# Side-chain swaps in an antibody Fv against an iron-only hydrogenase system regulator

Target, an iron-only hydrogenase system regulator from Bacteroidota (possibly one domain of it): MDQLVILGLMVKEKEKHAARLQRIFTKYGCSIKTRLGLNELDIPEAGEAGLIILELMGDIEECGRLENELHSIDGITVRKMTF

Starting Fv: VH: QVQLTESGPGLVAPSQSLSITCTVSGFSLTDSGVHWVRQPPGKGLEWLVVIVAFGGKFYNSALKSRLSISKDNSKSQVFLKMNSLQTDDTAMYYCARLNDKAYWGQGTTLTVSS VL: DIELTQSPATLSVTPGDSVSLSCRASQSVDDDLHWYQQKSHESPRLLIKYASESLSGIPSRFSGSGSGTDFTLSINSVETEDFGMYFCQQSDSSPYTFGGGTKLEIK

A model of the two together, with the target as the first chain:
């Protein structure tokens, strides 16, 4: 049974983090099958937040490194779904 | 307020195993990785291992065969074990969040001596 | 493993001097390079994140520059509380190594 892994990233102050996130996504590009970005979220508690959804693939250790880098950034909330 | 506190045995004989616990508060272990870093007396910092929020583990290459790390998210605890201790493992051991969210524990001293 | 080489090993200065500390990586780490200060008998404290990003609560006399393999921590007008050890650390790839450190001491 193939396992589908989805990461959801809630990004506060998205313009502040844009360059670093793009470098991370490029660095782990072989692990990212799909990237869907929502530029503006109209969620009162979120402020100027953005939502990014990543469908992961490939090596589980590289995916773990990607997760670690994303979790290390202040202002980014990471959630994981596994099917 | 974020806090990390290390707890360990202090003094251990050579060839024994080290077990150190890091207890965290002010954040969830499901939201951040926790690193272990050591510092021998009068020397620099040596990165040892991380356990990431979702459970992945990455080790210092030279020490991988002697290190293990685990955590209990519900107890807010991270556990470090190091086997086959030698006198040059004598150091201050820190647990920490690193990078953008940096917070360090106060450290716990390990002395490896007969 | 990415090796970080810090120079000089020791830097002796008088308060009021301006100084630069170097960190060189054995391969590119982009801007994933951070600077820590460690005073005697204390845990390290983050000074600069991502090569050049400032932090709340850190005096503005501290600044960082560089990218890729060559990084500099600058201290404009050193104060007596600044003496201690300075470490660079890379977060580009595991193992997340530290440099050997630069000791900043009073002349």
């Amino acid at each position: 049974m193939d396992q589908l892994v989805i990461l959801g990233l809630m990004v506060k102050e998205k313009e502040k983090h844009a360059a670093r996130l793009q470098r991370i996504f490029t660095k782990y590009g072989c692990s990212i099958k799909t990237r869907l970005g929502l530029n503006e979220l109209d969620i009162p508690e979120a402020g100027e937040a953005g939502l990014i959804i990543l469908e992961l693939m490939g090596d589980i250790e590289e995916c773990g490194r990607l997760e670690n880098e994303l979790h290390s950034i202040d202002g980014i909330t990471v959630r994981k779904m596994t099917f | 307020q974020v806090q990390l506190t290390e707890s360990g045995p202090g003094l251990v004989a050579p060839s024994q195993s080290l077990s150190i616990t890091c207890t965290v508060s002010g954040f969830s272990l499901t939201d951040s990785g926790v690193h272990w870093v050591r510092q021998p007396p009068g020397k620099g910092l040596e990165w040892l291992v991380v356990i990431v929020a979702f459970g992945g583990k990455f080790y210092n290459s030279a020490l991988k065969s002697r290190l293990s790390i685990s955590k209990d998210n519900s107890k807010s605890q991270v556990f470090l074990k190091m086997n086959s201790l030698q006198t040059d493992d004598t150091a201050m051991y820190y647990c920490a969040r690193l990078n953008d969210k940096a917070y360090w524990g106060q450290g716990t001293t390990l002395t490896v001596s007969s | 493993d990415i090796e970080l080489t810090q120079s000089p090993a020791t830097l002796s200065v008088t308060p009021g001097d301006s100084v630069s500390l170097s960190c060189r990586a054995s391969q590119s780490v982009d801007d994933d390079l951070h600077w820590y200060q460690q005073k005697s008998h204390e845990s390290p404290r983050l000074l600069i994140k991502y090569a050049s990003e400032s932090l709340s609560g850190i005096p503005s006399r501290f600044s960082g520059s560089g990218s890729g393999t060559d990084f500099t921590l600058s201290i404009n007008s050193v104060e007596t509380e600044d003496f201690g050890m300075y470490f660079c650390q890379q977060s580009d790839s595991s193992p997340y190594t530290f440099g050997g450190g630069t000791k900043l001491e009073i002349k």

Numbering is sequential along each chain and follows no antibody scheme. The site spans two helical stretches of the target, R20–Y28 and E61–S72, the I73–D74 loop and the T77–K80 strand. The light chain faces basic target residues R20, R23 and K27, while the heavy chain covers the second helical stretch, loop and strand.

All structures and binding effects come from computational models, and none is measured. Each step is compared with the incumbent, the best design so far.

## Step 1: heavy V50L / light Y50M

Heavy V50L / light Y50M leaves predicted binding about the same. Heavy L50 rests against target N68, which valine only grazes, and light M50 takes over the tyrosine's packing on target R20. Neither swap is kept.

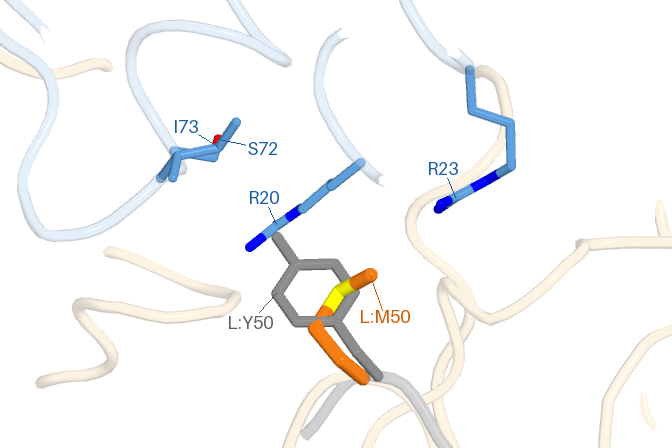
Light Y50M near target R20, R23, S72 and I73, with the old side chain gray, the new one orange and target residues blue. Each close-up shows one of several predicted models, with close polar atoms joined by dashes; the text counts only contacts that most of the models share.

## Step 2: light D31N

Light D31N is computed to be neutral. In CDR-L1, a salt bridge to target R23 becomes a hydrogen bond, suggesting that the charge is dispensable here. The incumbent stays.

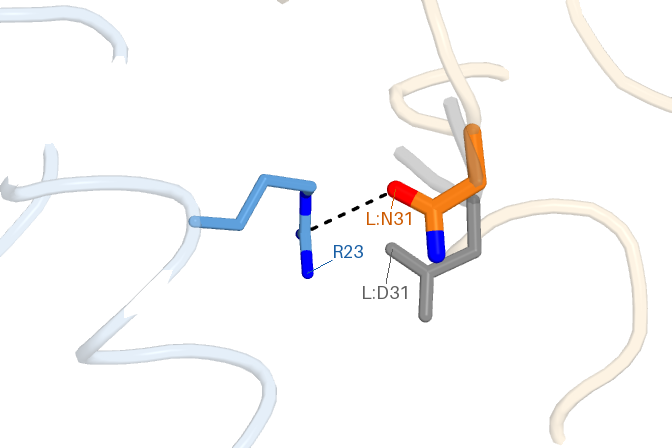
Light D31N beside target R23.

## Step 3: heavy F54L

Heavy F54L is predicted to weaken binding. The CDR-H2 phenylalanine lies across target E67, H71, V78, R79 and K80, spanning helix and strand. The leucine variant cannot be placed reliably, so the cause is uncertain, and it is dropped.

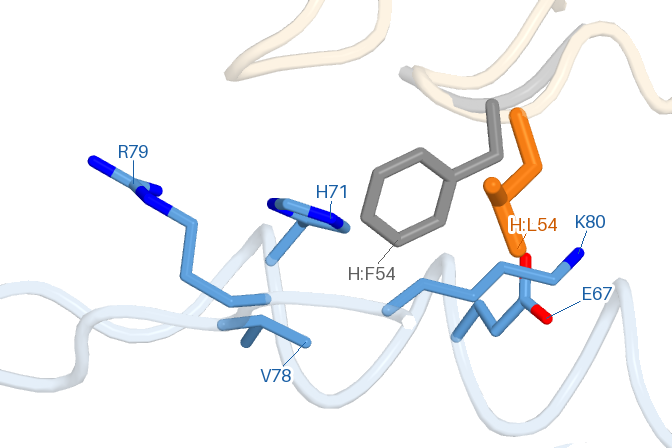
Heavy F54L, laid onto the earlier design's pose, with target E67, H71, V78, R79 and K80.

## Step 4: heavy F54W

The heavy F54W variant is a poorer predicted binder. Tryptophan offers a larger ring to the same patch, but its binding geometry is unresolved. Aromatic character alone seems insufficient, and F54 remains.

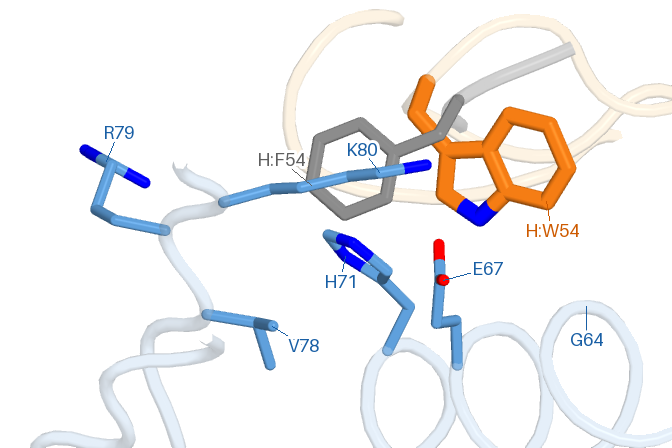
Heavy F54W with target G64, E67, H71, V78, R79 and K80.

## Step 5: light D31A

With light D31A, predicted binding is essentially unchanged. Alanine gives up the salt bridge to target R23 and makes no lasting contact, while light Y50 gains a hydrogen bond to target R20. As with asparagine, losing the bridge appears to cost little. The swap is not adopted.

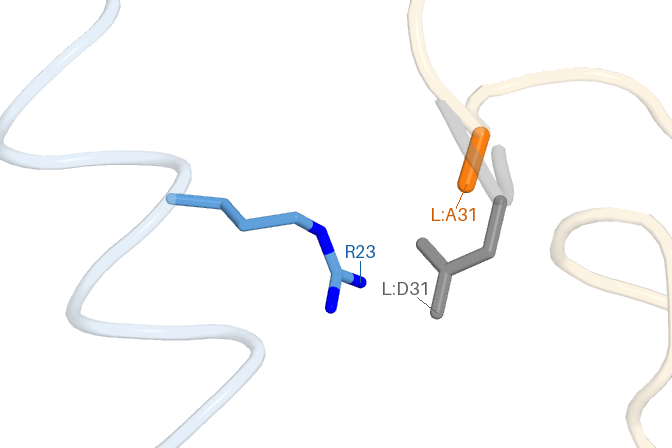
Light D31A beside target R23.

## Step 6: heavy F58L / light D30L

Heavy F58L / light D30L has no clear effect on predicted binding. Heavy F58 covers target E61, G64 and R65, whereas leucine reaches only R65. Light L30 packs against target R23, where aspartate has no stable contact, and heavy K64 gains a salt bridge to target E61. Gains and losses may cancel, and the incumbent stands.

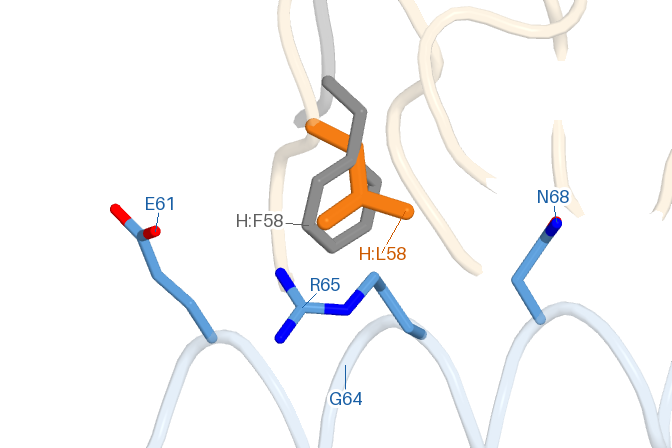
Heavy F58L with target E61, G64, R65 and N68.

## Step 7: heavy F54Q

Heavy F54Q is computed to be unfavorable. A flexible amide replaces the ring lying between the target's helix and strand. No dependable pose emerges to explain the result, and the swap is discarded.

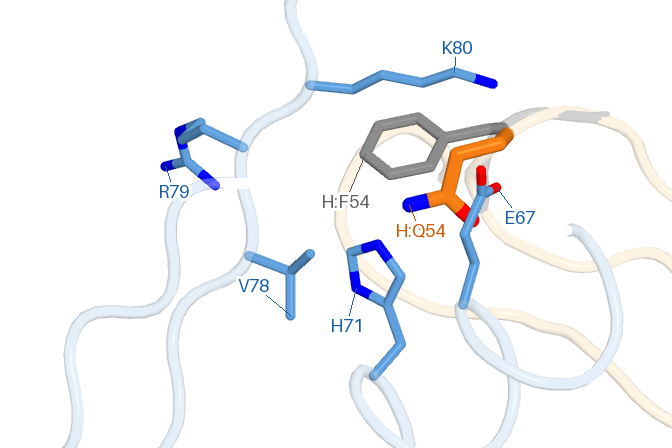
Heavy F54Q, laid onto the earlier design's pose, with target E67, H71, V78, R79 and K80.

## Step 8: heavy V50L

Heavy V50L alone makes little difference to predicted binding. The longer side chain again reaches target N68, but nonpolar contact with this amide seems to add little. Valine stays.

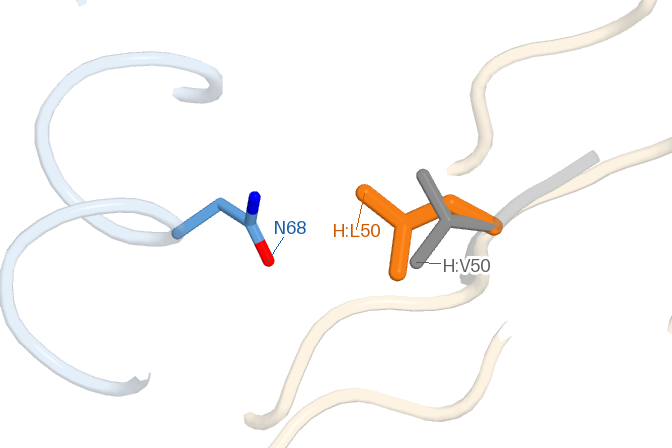
Heavy V50L beside target N68.

## Step 9: light D32Y

Light D32Y is about level with the incumbent in predicted binding. Aspartate sits near the like charge of target E69, whereas tyrosine hydrogen-bonds to E69 and packs against it and target K27. Light Y50 also gains a hydrogen bond to target R20. However, light K49 now lies near that arginine's positive charge, and heavy D100 loses its packing on target I73. These changes may offset one another, and the swap is set aside.

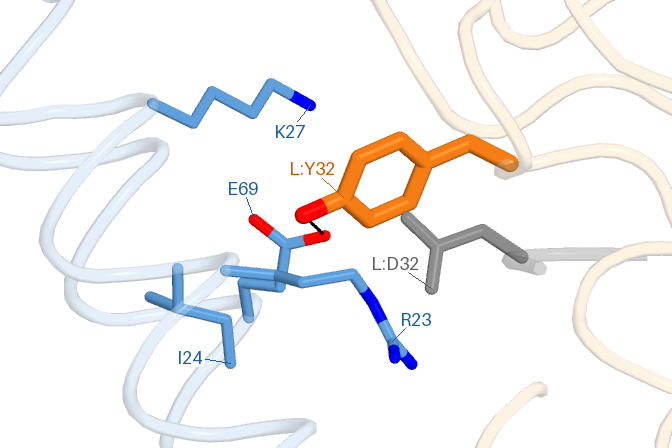
Light D32Y with target R23, I24, K27 and E69.

## Step 10: light D32R

The light D32R variant is predicted to bind more tightly. Arginine turns the repulsion with target E69 into a salt bridge and packs on E69 and target K27, while light D30 gains a salt bridge to target R23. Since tyrosine also removes the repulsion without a net gain, the new charge pairs probably matter, outweighing the nearby positive charges of target R20 and K27. This design becomes the incumbent.

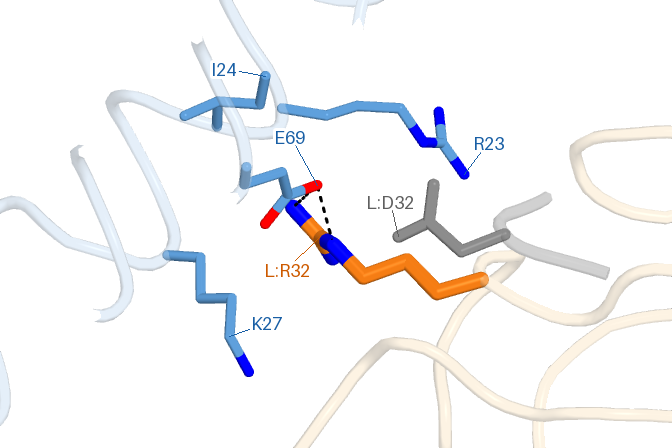
Light D32R with target R23, I24, K27 and E69.

## Step 11: heavy F54Y

Heavy F54Y is predicted to destabilize the complex greatly. Tyrosine adds only a hydroxyl to the ring facing target H71 and the strand. Without a trustworthy pose, the size of the loss is unexplained, and the incumbent holds.

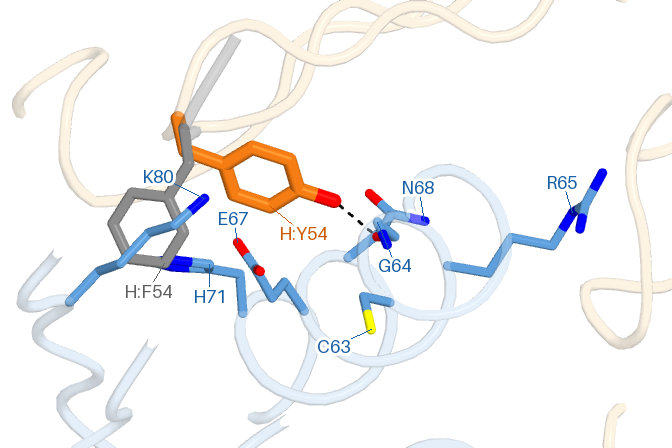
Heavy F54Y with target C63, G64, R65, E67, N68, H71 and K80.

## Step 12: heavy G33S

Heavy G33S is predicted to strengthen binding. In CDR-H1, glycine makes no consistent contact, whereas serine hydrogen-bonds to target N68. Heavy V52 also gains packing on target E67, and heavy D100 forms a main-chain hydrogen bond with target S72. A small hydroxyl appears to suit the amide without crowding its neighbors. The swap is carried forward.

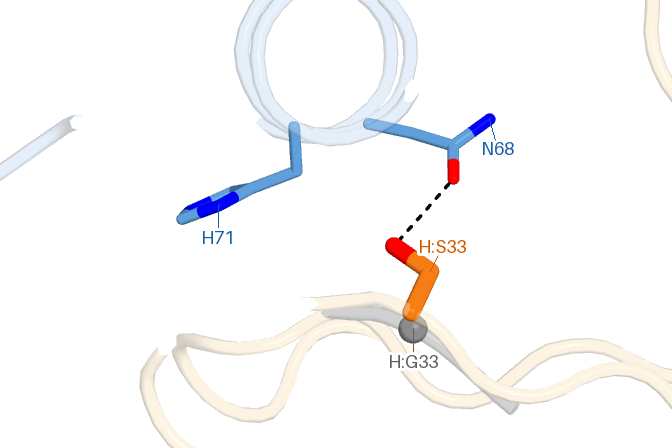
Heavy G33S with target N68 and H71.

## Step 13: heavy S33L

Heavy S33L gives a much poorer predicted binder. Leucine touches target N68 but cannot replace the hydroxyl's hydrogen bond. Heavy V52 loses contact with target E67, and heavy F58 with target E61, suggesting that the added bulk displaces CDR-H2. Serine is retained.

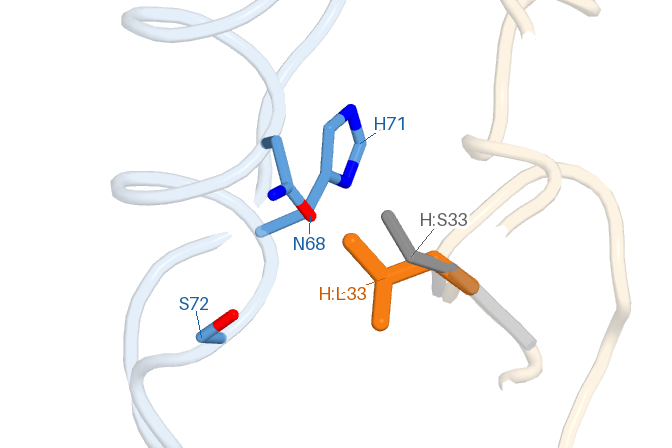
Heavy S33L with target N68, H71 and S72.

## Step 14: heavy T30I / A53P

Heavy T30I / A53P is computed to be favorable. T30 only brushes target H71, whereas I30 packs on target R79, whose long side chain offers nonpolar surface. P53 keeps alanine's contact with H71 and may stiffen CDR-H2. The gain comes despite the loss of heavy F54's contact with target E67 and heavy D100's main-chain bond to target S72. Neither swap is tested alone, and both enter the incumbent.

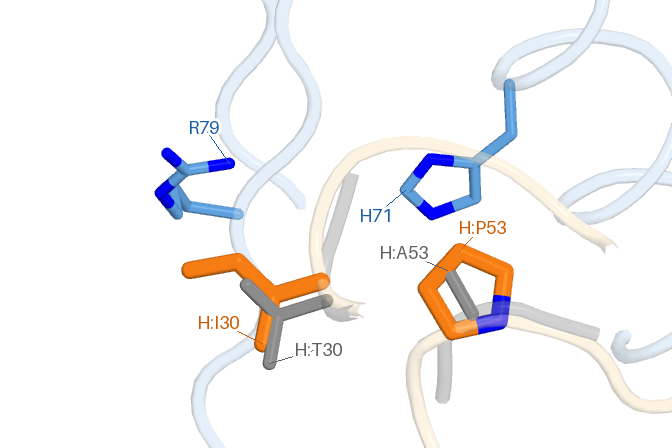
Heavy T30I / A53P with target H71 and R79.

## Step 15: heavy F54P

Heavy F54P is predicted to stabilize the complex. Phenylalanine packs on target H71, V78, R79 and K80, but proline keeps only K80, while light S94 gains a hydrogen bond to target R65. These contacts do not readily explain the gain. Consecutive prolines may hold CDR-H2 in a suitable shape, something leucine, tryptophan, glutamine and tyrosine, all tried beside A53, would not do. The swap is kept.

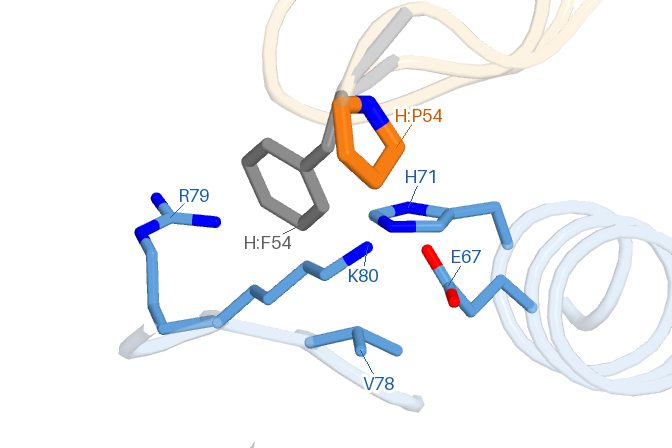
Heavy F54P with target E67, H71, V78, R79 and K80.

## Step 16: heavy L98R

The heavy L98R variant is predicted to bind more weakly. In CDR-H3, leucine makes only marginal contact with target S72. Arginine packs on S72, forms a salt bridge with target D74 and hydrogen-bonds to the backbone of target H71. Heavy K101, however, loses its own bond to that backbone, along with its main-chain bond and packing with S72. Arginine appears to displace a better-placed neighbor, and the incumbent stays.

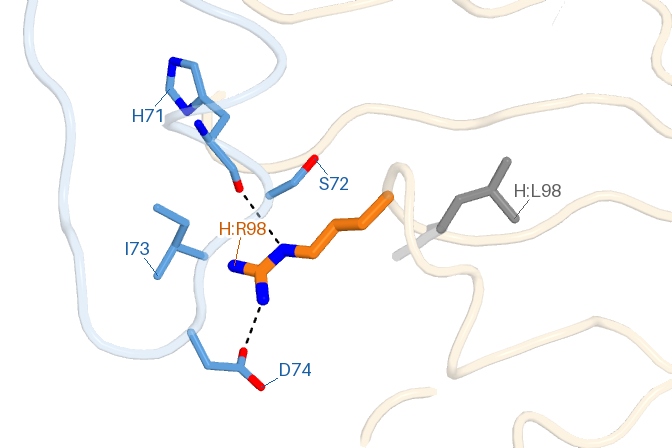
Heavy L98R with target H71, S72, I73 and D74.

## The design with heavy T30I / G33S / A53P / F54P and light D32R

The best design overall is the one from step 15: VH: QVQLTESGPGLVAPSQSLSITCTVSGFSLIDSSVHWVRQPPGKGLEWLVVIVPPGGKFYNSALKSRLSISKDNSKSQVFLKMNSLQTDDTAMYYCARLNDKAYWGQGTTLTVSS VL: DIELTQSPATLSVTPGDSVSLSCRASQSVDDRLHWYQQKSHESPRLLIKYASESLSGIPSRFSGSGSGTDFTLSINSVETEDFGMYFCQQSDSSPYTFGGGTKLEIK

It is predicted to bind far more tightly than the starting Fv, and its interface is modelled with confidence.

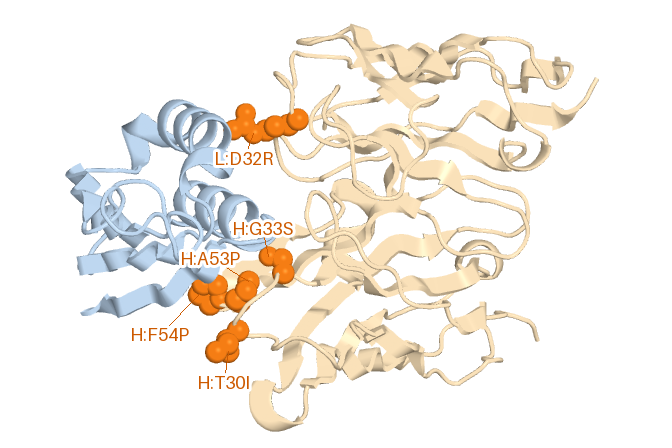
The whole final complex, with the target pale blue, the binder pale orange and side chains that differ from the start as orange spheres.

## What this target wants from a binder

On the light chain, the predictions favor arginine at position 32, paired with target E69, over aspartate or tyrosine. Around it, acidic light D30, D31, E53 and D92 meet target R20, R23 and K27, although D31 is replaceable in the starting design.

On the heavy chain, they favor a small hydrogen-bonding residue at 33, facing target N68, and isoleucine at 30 together with proline at 53, against target R79 and H71. With that pair present, proline is preferred at 54 despite its smaller footprint. Heavy D31 pairs with target R79, F58 covers target E61, G64 and R65, and D100 and K101 hold target H71–D74, partly through backbone hydrogen bonds.

The predictions argue against leucine at heavy 33 and against leucine, tryptophan, glutamine or especially tyrosine at heavy 54. They also disfavor arginine at heavy 98, where a new salt bridge comes at the expense of heavy K101's contacts with the target backbone.